Q: A phenylalanine sits on a loop of the target, an archaemetzincin from an unclassified Candidatus Bathyarchaeota archaeon, and a nanobody is placed against it.

The target sequence, possibly a single domain, is: MIVSVVPVGKVEESILKCVGEALSSAFPRTSYTILGEEVPIPRRAYNPFRRQYRAGLILTRILEVAEALGVDRALGVLDVDIYAPRMNFIFGEAQCPGRAALISLYRLRPEFYGFPRDMRLLKERAVKEAIHEIGHTLGLGHCSNPKCVMAFSLHIGMTDRKHPKFCEACRLEVEKRIREVP

The starting nanobody is: QVQLVESGGGLVQAGGSLKVSCAASGRTISNDVLAWFRQAPGKEREFVSGIEWDGGTDYADSVKGRFTISRDNTKNTVSLQMDSLKPEDTAVYYCAAYNPETAPSLDSEDDFYWGQGTQVTVSS

Folding the sequences together gives this model.
């Protein structure tokens, strides 16, 4: 499986590399590329009254990038605040199943919660959310094991408590689904 | 390049209903994010409701369940149905339009097009 890590807007390269390496480690027979060009955030996605971007419109753009590149998956990485309909915010979104996923660093940053900058913690959080969203592209749902990377994160504390690894059941499902990737 | 004109304001008894409308001219607003704001005497202008170009809606907590925003792209209008009106809803109601593709800045309310407002008065 080939995953393109796609910077959408301005994103620190060290985070893109960290996410890509973690994806190749977490998913069997998986390699990554980093798109060398920044993909602009679609301006139509912006809601000025929320000061947030609609994730679904950005996800459509990421799918177009995956199709143009001919990769199995594209993961968009953003640093702007995102939402989905009826949600105050989200950390990421994915097609389930499909070829496109995204994560946003905006609410993964410790400074969002009033803590000092911490690049190590930001990278740990980004890795967990990236593995989670790519898991959705393979057709995995949310897991009831709170330590599984596929557990739903309602808030950042749940992300911090889960591991960047699949539980045994989800790991077996990932292995099955990857054999089905053409 | 767009002109916005509100209508439908007036005097209504508490618990009553009123619909305000905003007609746009000069260009189509089908691709705009549209909103209603209101300003009571001596208060700052506040957000009431918004509607995205594809129909997604948002409401201030004070009006949720009582007010309904809608748009009609064939008439180039946005409307606000106001039910269960309270004296606290008394204000001048303003229509606003924002096109995120053409705005000079994504983080400035100065890029909004504004109507002149319509008075809504709710008697006790």
């Amino acid at each position: 499986m080939i995953v393109s890590v796609v910077p959408v807007g301005k994103v620190e390269e060290s985070i893109l590399k960290c996410v890509g390496e973690a994806l190749s480690s977490a998913f069997p027979r998986t390699s990554y590329t980093i798109l060398g060009e920044e993909v602009p955030i679609p301006r139509r996605a912006y809601n000025p009254f929320r000061r947030q971007y609609r994730a679904g419109l950005i996800l459509t753009r990421i799918l177009e990038v995956a199709e143009a590149l001919g990769v199995d998956r594209a993961l968009g990485v953003l640093d702007v605040d995102i939402y989905a309909p009826r949600m105050n915010f989200i950390f990421g979104e994915a097609q389930c199943p499909g070829r496109a996923a995204l994560i946003s660093l905006y609410r993964l940053r410790p400074e969002f919660y009033g803590f000092p900058r911490d690049m190590r913690l930001l990278k740990e959080r980004a890795v967990k959310e990236a593995i989670h969203e790519i898991g959705h592209t393979l057709g995995l749902g949310h897991c009831s094991n709170p330590k599984c990377v596929m557990a739903f994160s309602l808030h950042i504390g749940m992300t911090d408590r889960k591991h960047p690894k699949f539980c045994e059941a989800c790991r077996l499902e990932v292995e099955k689904r990857i054999r089905e990737v053409p | 390049q767009v002109q916005l004109v509100e209508s439908g304001g007036g005097l209504v008894q508490a618990g009553g209903s009123l619909k305000v409308s905003c007609a746009a001219s000069g260009r189509t607003i089908s691709n705009d994010v549209l909103a209603w704001f209101r300003q009571a005497p001596g208060k700052e202008r506040e957000f009431v409701s918004g509607i995205e170009w594809d129909g997604g809606t948002d409401y201030a907590d004070s009006v949720k369940g009582r007010f309904t925003i809608s748009r009609d792209n064939t008439k180039n209008t946005v409307s606000l149905q106001m039910d269960s009106l309270k004296p606290e809803d008394t204000a001048v109601y303003y229509c606003a339009a924002y096109n995120p593709e053409t705005a000079p800045s994504l983080d400035s309310e100065d890029d909004f097009y504004w109507g002149q407002g319509t008075q809504v008065t709710v008697s006790s």

What surrounds that phenylalanine?

A: Numbering sequentially along each chain, without an antibody scheme, it is the target's Phe49. Its loop also carries Tyr46, Asn47, Pro48, Arg50, Arg51 and Arg54, with Arg43, Arg44 and Leu57 in helices nearby. Every structure and outcome here is a computed prediction, with no assay behind it.

Q: Each round mutates the template, the best nanobody so far. What comes of Glu52Leu with Asp54Leu?

A: Both CDR2 acids form salt bridges with the target's Arg54, and Glu52 also hydrogen-bonds to its Asn47 and Tyr83. The pair is predicted to destabilize the complex greatly. No reliable pose emerges, plausibly because leucine offers neither charge nor hydrogen bonding to this polar patch.

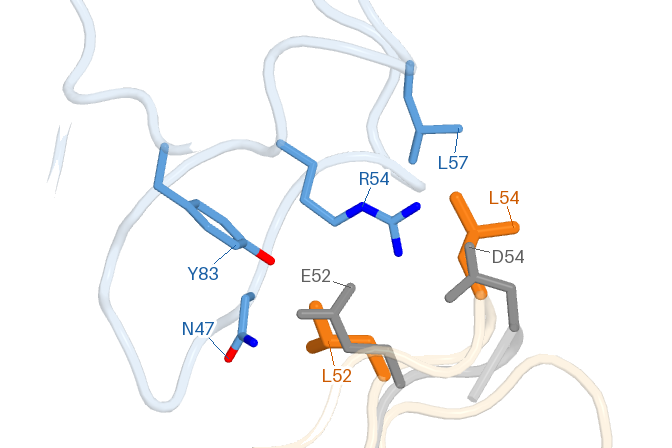
Glu52Leu and Asp54Leu, overlaid on the earlier pose near Asn47, Arg54 and Tyr83, with old side chains gray, new ones orange and target residues blue. The close-ups each come from a single predicted structure, whose polar contacts are dashed; the text follows the consensus of the predictions, so the two can differ.

Q: What about Asp54Glu, Ala103Gly and Leu106Phe?

A: Asp54 pairs with the target's Arg54. In CDR3, Ala103's backbone hydrogen-bonds to Arg43, while Leu106 lies against Arg43 and Tyr46 and makes a backbone hydrogen bond to the latter. Computed binding goes far down, leaving no trustworthy structure. A longer acid might misplace its charge, or glycine might loosen the loop, but the effects cannot be separated.

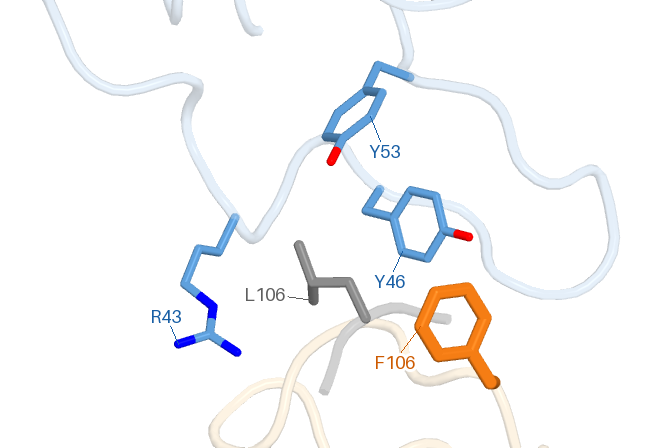
Leu106Phe, overlaid on the earlier pose beside the target's Arg43, Tyr46 and Tyr53.

Q: And Val33Ala with Tyr98Phe?

A: Val33 in CDR1 touches the target's Pro48 and Phe49, and Tyr98 in CDR3 touches Pro48. The calculation favors the pair, which becomes the template. Both new residues keep the same partners, so contacts alone don't explain the gain. Shedding a little bulk and a hydroxyl may suit this nonpolar spot.

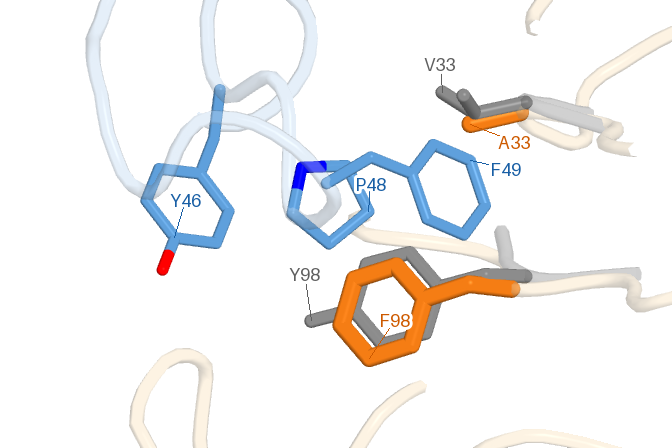
Val33Ala and Tyr98Phe beside the target's Tyr46, Pro48 and Phe49.

Q: How do Ala33Leu and Pro100Thr fare?

A: Ala33 rests on the target's Pro48 and Phe49, while Pro100 leans on Arg43 and hydrogen-bonds to it through the backbone. This variant is strongly disfavored by the calculation and finds no dependable pose. Losing proline's rigidity could unsettle CDR3, though the mutations are not tested apart.

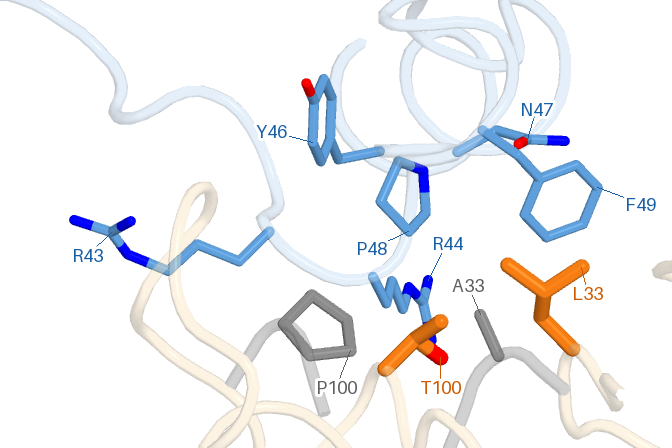
Ala33Leu and Pro100Thr near the target's Arg43, Arg44, Pro48 and Phe49.

Q: What happens with Phe98Lys and Glu101Asp?

A: Phe98 contacts the target's Pro48, and Glu101 lies along Arg44. Computed binding falls steeply, and the placement becomes uncertain. Lysine probably makes a poor substitute for a ring against proline, and aspartate has less reach than glutamate.

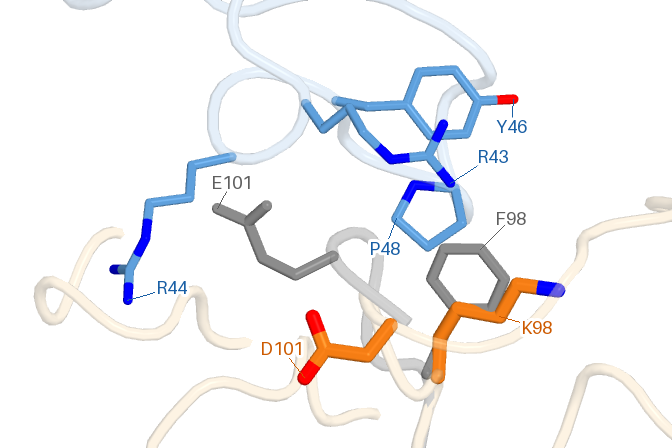
Phe98Lys and Glu101Asp, overlaid on the earlier pose near the target's Arg44 and Pro48.

Q: And Gly56Asp, Leu106Phe and Asp110Lys together?

A: Gly56 only grazes the target's Arg54, Leu106 sits on Arg43 and Tyr46, and Asp110 has no lasting partner. The trio is predicted to stabilize the complex and is carried forward. Asp56 packs against Arg54 and forms a salt bridge, while the nanobody's Glu52 trades its links to Arg54 and Tyr83 for a hydrogen bond to Asn47. Phe106 keeps leucine's contacts, and Lys110 stays unengaged. The new charge pair may help, but no mutation is isolated.

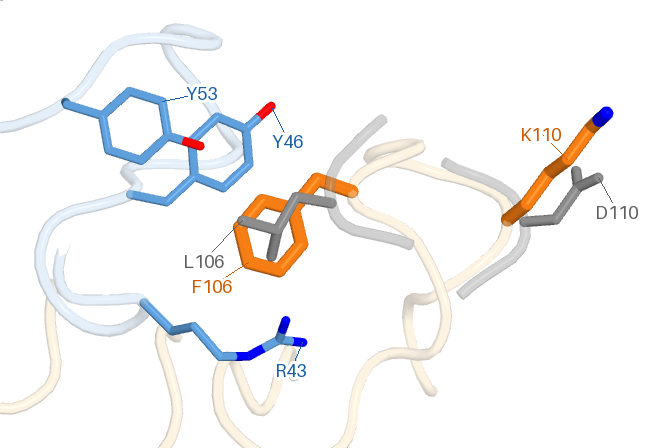
Leu106Phe and Asp110Lys, shown with the target's Arg43, Tyr46 and Tyr53.

Q: What do Asp107Phe and Phe112Trp do?

A: Asp107 makes no consistent contact, and Phe112 touches the target's Pro48 and Phe49. Computed binding goes down. Trp112 touches only Pro48. Phe107 reaches Arg43 and Tyr46, but its neighbor Phe106 loses its Arg43 contact and its backbone bond to Tyr46, suggesting that the two rings compete for one surface.

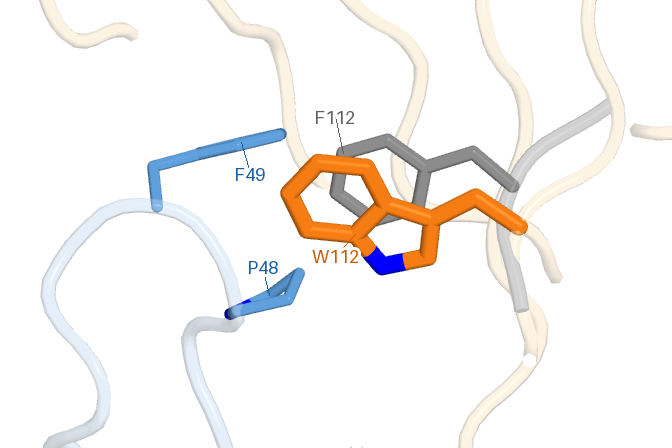
Phe112Trp beside the target's Pro48 and Phe49.

Q: Suppose Phe112Trp comes with Trp53Tyr?

A: Phe112 lies on the target's Pro48 and Phe49. Trp53 in CDR2 packs against Arg44 and Leu57 and hydrogen-bonds to the Arg44 backbone. A large destabilization is predicted. Trp112 keeps both partners and Tyr53 still packs, but the hydrogen bond disappears. That points tentatively to position 53, where tyrosine cannot put a donor where the indole NH sits.

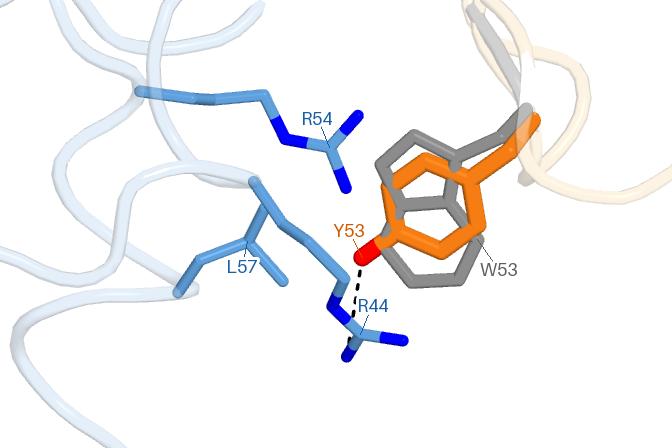
Trp53Tyr among the target's Arg44, Arg54 and Leu57.

Q: What of Asp54Leu with Ala103Met?

A: Asp54 holds its salt bridge to the target's Arg54, and Ala103 its backbone bond to Arg43. The calculation heavily disfavors the pair and settles on no convincing pose. Leucine cannot pair with arginine's charge, although methionine may be costly too.

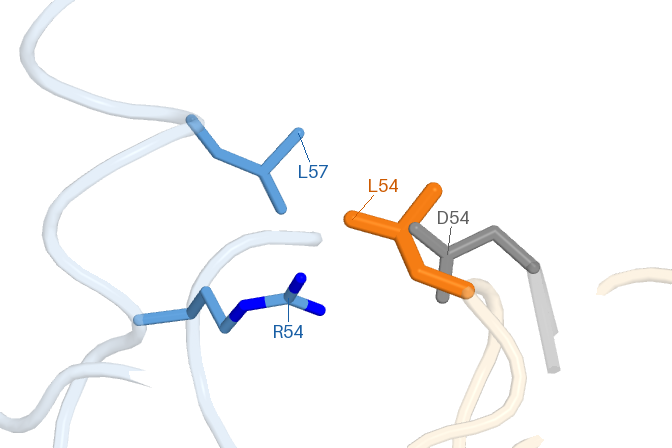
Asp54Leu near the target's Arg54 and Leu57.

Q: And Ala103Met with Asn31Phe?

A: Ala103 bonds to the target's Arg43, and Asn31 in CDR1 hydrogen-bonds to Arg44. Computed binding drops sharply. Phe31 merely packs on Arg44, Met103 hardly reaches Arg43, and the nanobody's Trp53 leaves Leu57. Glu101 gains a salt bridge to Arg44, which apparently cannot offset the lost hydrogen bonds.

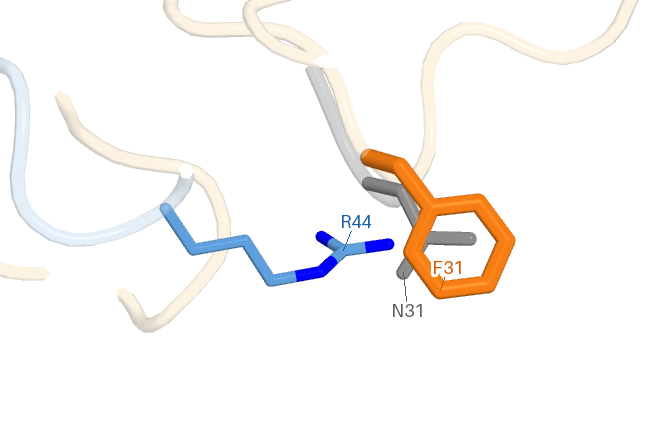
Asn31Phe beside the target's Arg44.

Q: How does the template take Ala33Val with Ser108Asp?

A: Ala33 touches the target's Pro48 and Phe49. Ser108 packs on Pro48 and hydrogen-bonds to its backbone and to Arg51. The pair is disfavored by the calculation. Val33 keeps alanine's partners, while Asp108 forms a salt bridge with Arg51 but lets go of Pro48. Serine's close fit may be worth more than the charge, though CDR2 contacts shift as well.

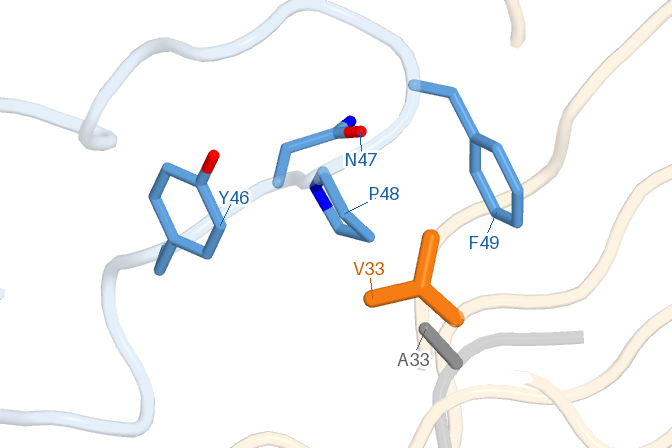
Ala33Val near the target's Tyr46, Asn47, Pro48 and Phe49.

Q: What follows from Trp53Gln and Phe112Val?

A: Trp53 covers the target's Arg44 and Leu57, and Phe112 covers Pro48 and Phe49. The pair is predicted to destabilize the complex severely. No firm pose remains, probably because two broad aromatic surfaces vanish at once.

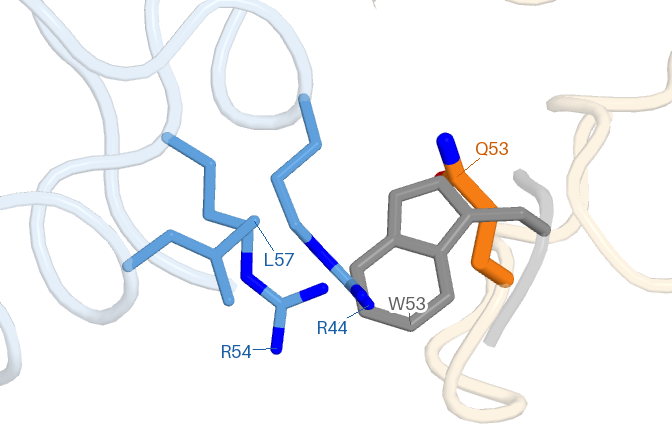
Trp53Gln near the target's Arg44, Arg54 and Leu57.

Q: And Ala103Gly with Ser108Pro?

A: Ala103 bonds to the target's Arg43, and Ser108 to Pro48 and Arg51. Computed binding goes down a long way, with no credible placement. Glycine adds flexibility, while proline restricts the backbone and has no hydrogen-bond donor, so either could distort CDR3.

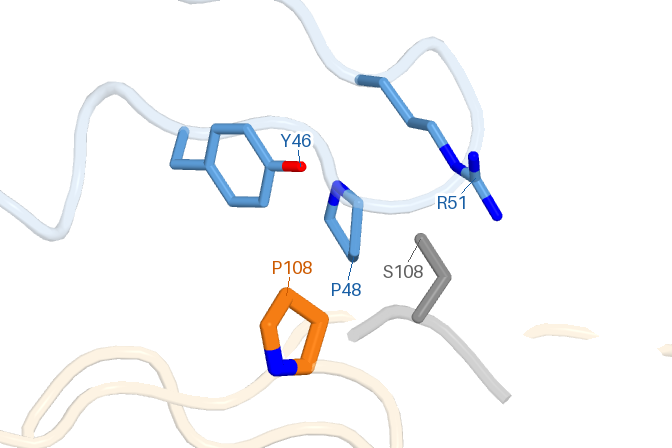
Ser108Pro near the target's Tyr46, Pro48 and Arg51.

Q: What about Leu34Val and Gly50Leu?

A: Each original residue only brushes the target's Phe49. The calculation strongly disfavors the change and yields no secure pose. Leucine at 50 may fill space that Phe49 needs, and position 34 usually faces the nanobody's core, where valine could disturb packing.

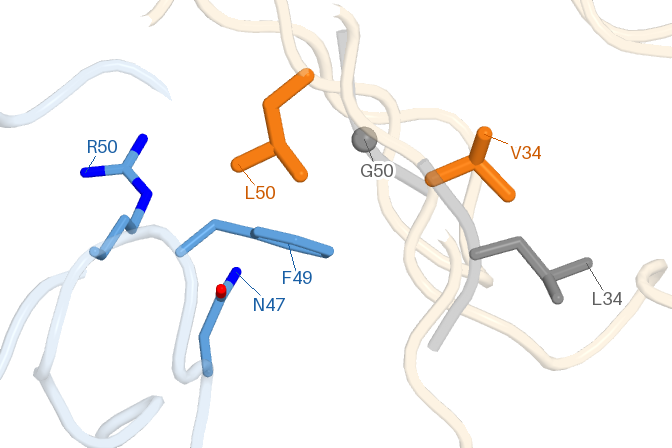
Leu34Val and Gly50Leu near the target's Asn47, Phe49 and Arg50.

Q: How do Asn31Asp and Asp58Glu compare?

A: Asn31 hydrogen-bonds to the target's Arg44. Asp58 hydrogen-bonds to Asn47 and has a salt bridge with Arg50. Computed binding is essentially unchanged, so the template stays. Asp31 forms a salt bridge with Arg44, and Glu58 keeps its partners and adds Phe49. However, the nanobody's Asp56 and Glu101 lose packing on Arg54 and Arg44 respectively, which may cancel any benefit.

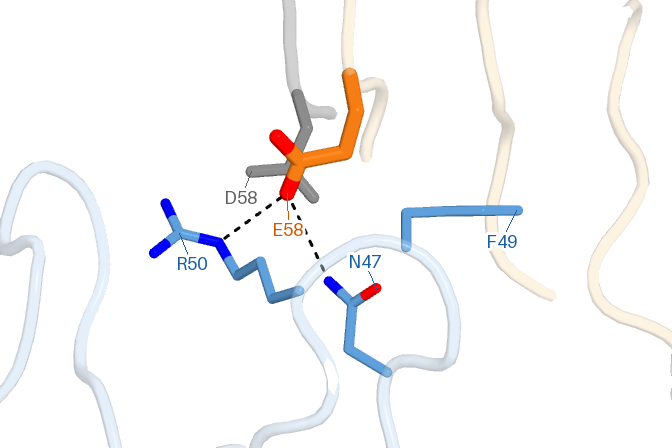
Asp58Glu beside the target's Asn47, Phe49 and Arg50.

Q: And Ala33Leu with Phe106Leu?

A: Ala33 meets the target's Pro48 and Phe49, while Phe106 packs on Arg43 and Tyr46, with a backbone bond to Tyr46. The calculation is about neutral, and neither mutation is kept. Leu33 shifts to Asn47 and Phe49, and Leu106 packs as before without the bond. Leucine therefore seems tolerable at 33, casting more suspicion on Pro100Thr in their earlier pairing.

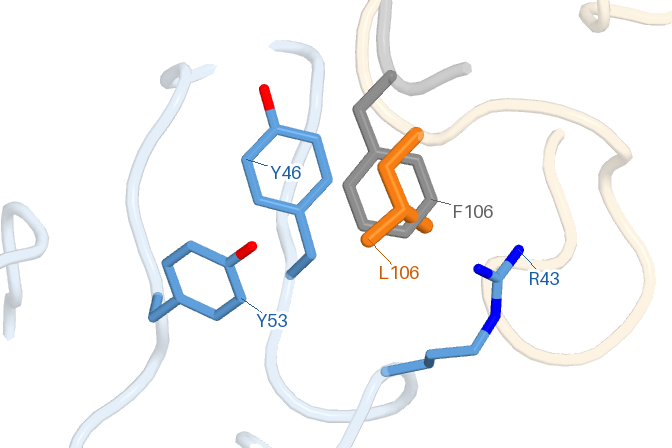
Phe106Leu beside the target's Arg43, Tyr46 and Tyr53.

Q: What results from Ala96Val with Phe112Trp?

A: Ala96 has no stable target contact, and Phe112 touches the target's Pro48 and Phe49. Computed binding goes up, making this the template. Val96 now reaches Phe49, Trp112 retains both partners, and the nanobody's Glu101 gains a salt bridge to Arg44. Fuller enclosure of Phe49 is a plausible reason, though neither mutation is tested alone.

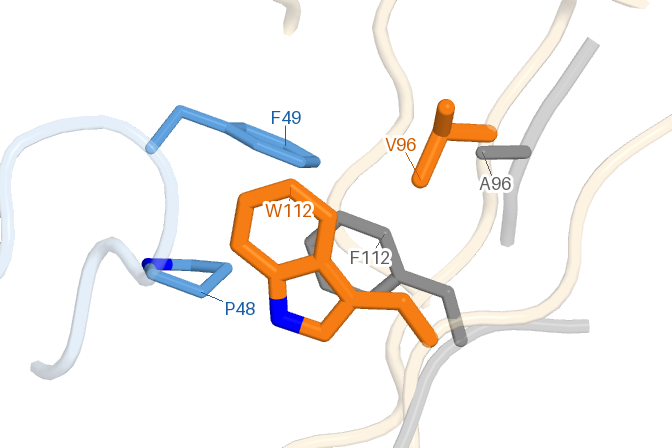
Ala96Val and Phe112Trp beside the target's Pro48 and Phe49.

Q: And Leu34Ser with Ala103Tyr?

A: Leu34 skims the target's Phe49, and Ala103 makes its backbone bond to Arg43. The complex is predicted to be greatly destabilized, with no well-defined pose. Serine could weaken the nanobody's core, and tyrosine may not fit beside Arg43.

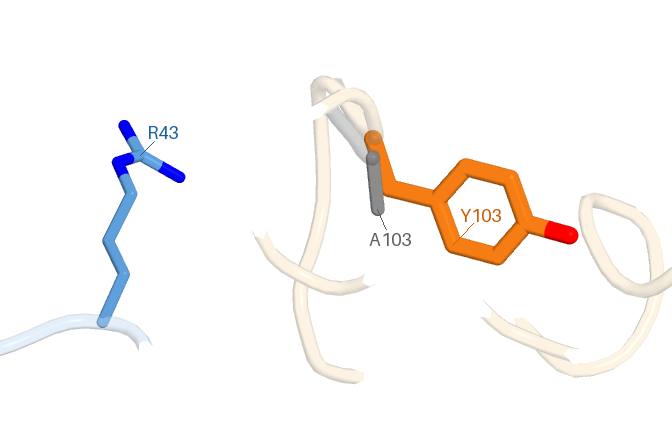
Ala103Tyr beside the target's Arg43.

Q: Which design comes out best overall?

A: The one carrying Val33Ala, Gly56Asp, Ala96Val, Tyr98Phe, Leu106Phe, Asp110Lys and Phe112Trp. Its predicted binding is far better than the start's, and its interface is modelled with confidence.

Its sequence is: QVQLVESGGGLVQAGGSLKVSCAASGRTISNDALAWFRQAPGKEREFVSGIEWDGDTDYADSVKGRFTISRDNTKNTVSLQMDSLKPEDTAVYYCVAFNPETAPSFDSEKDWYWGQGTQVTVSS

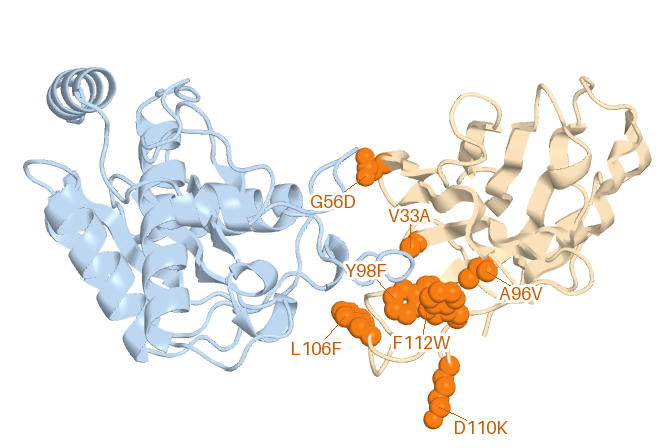
The whole final complex, with the target pale blue, the nanobody pale orange and side chains that differ from the start as orange spheres.

Q: What does this target want from a binder?

A: The predictions favor a nonpolar cradle for the target's Pro48 and Phe49, built from the nanobody's Ala33, Ala35, Phe37, Phe47, Val96, Phe98 and Trp112. Around it they favor acids facing the target's arginines: Asp54 and Asp56 at Arg54, Asp58 at Arg50, Glu101 at Arg44 and Glu109 at Arg51. The nanobody's Glu52 hydrogen-bonds to Asn47, Asn31 and Trp53 both bond to Arg44, and a hydrophobic residue at 106 covers Arg43 and Tyr46.

They also favor keeping the nanobody's Pro100 and Ala103, whose backbones engage Arg43, along with Ser108, Leu34 and Gly50. Disfavored variants swap CDR2 acids for leucine, replace Trp53, put lysine at 98 or crowd a second ring beside position 106, and an added salt bridge does not always raise computed binding. Because every round combines mutations, these preferences for individual positions remain inferences.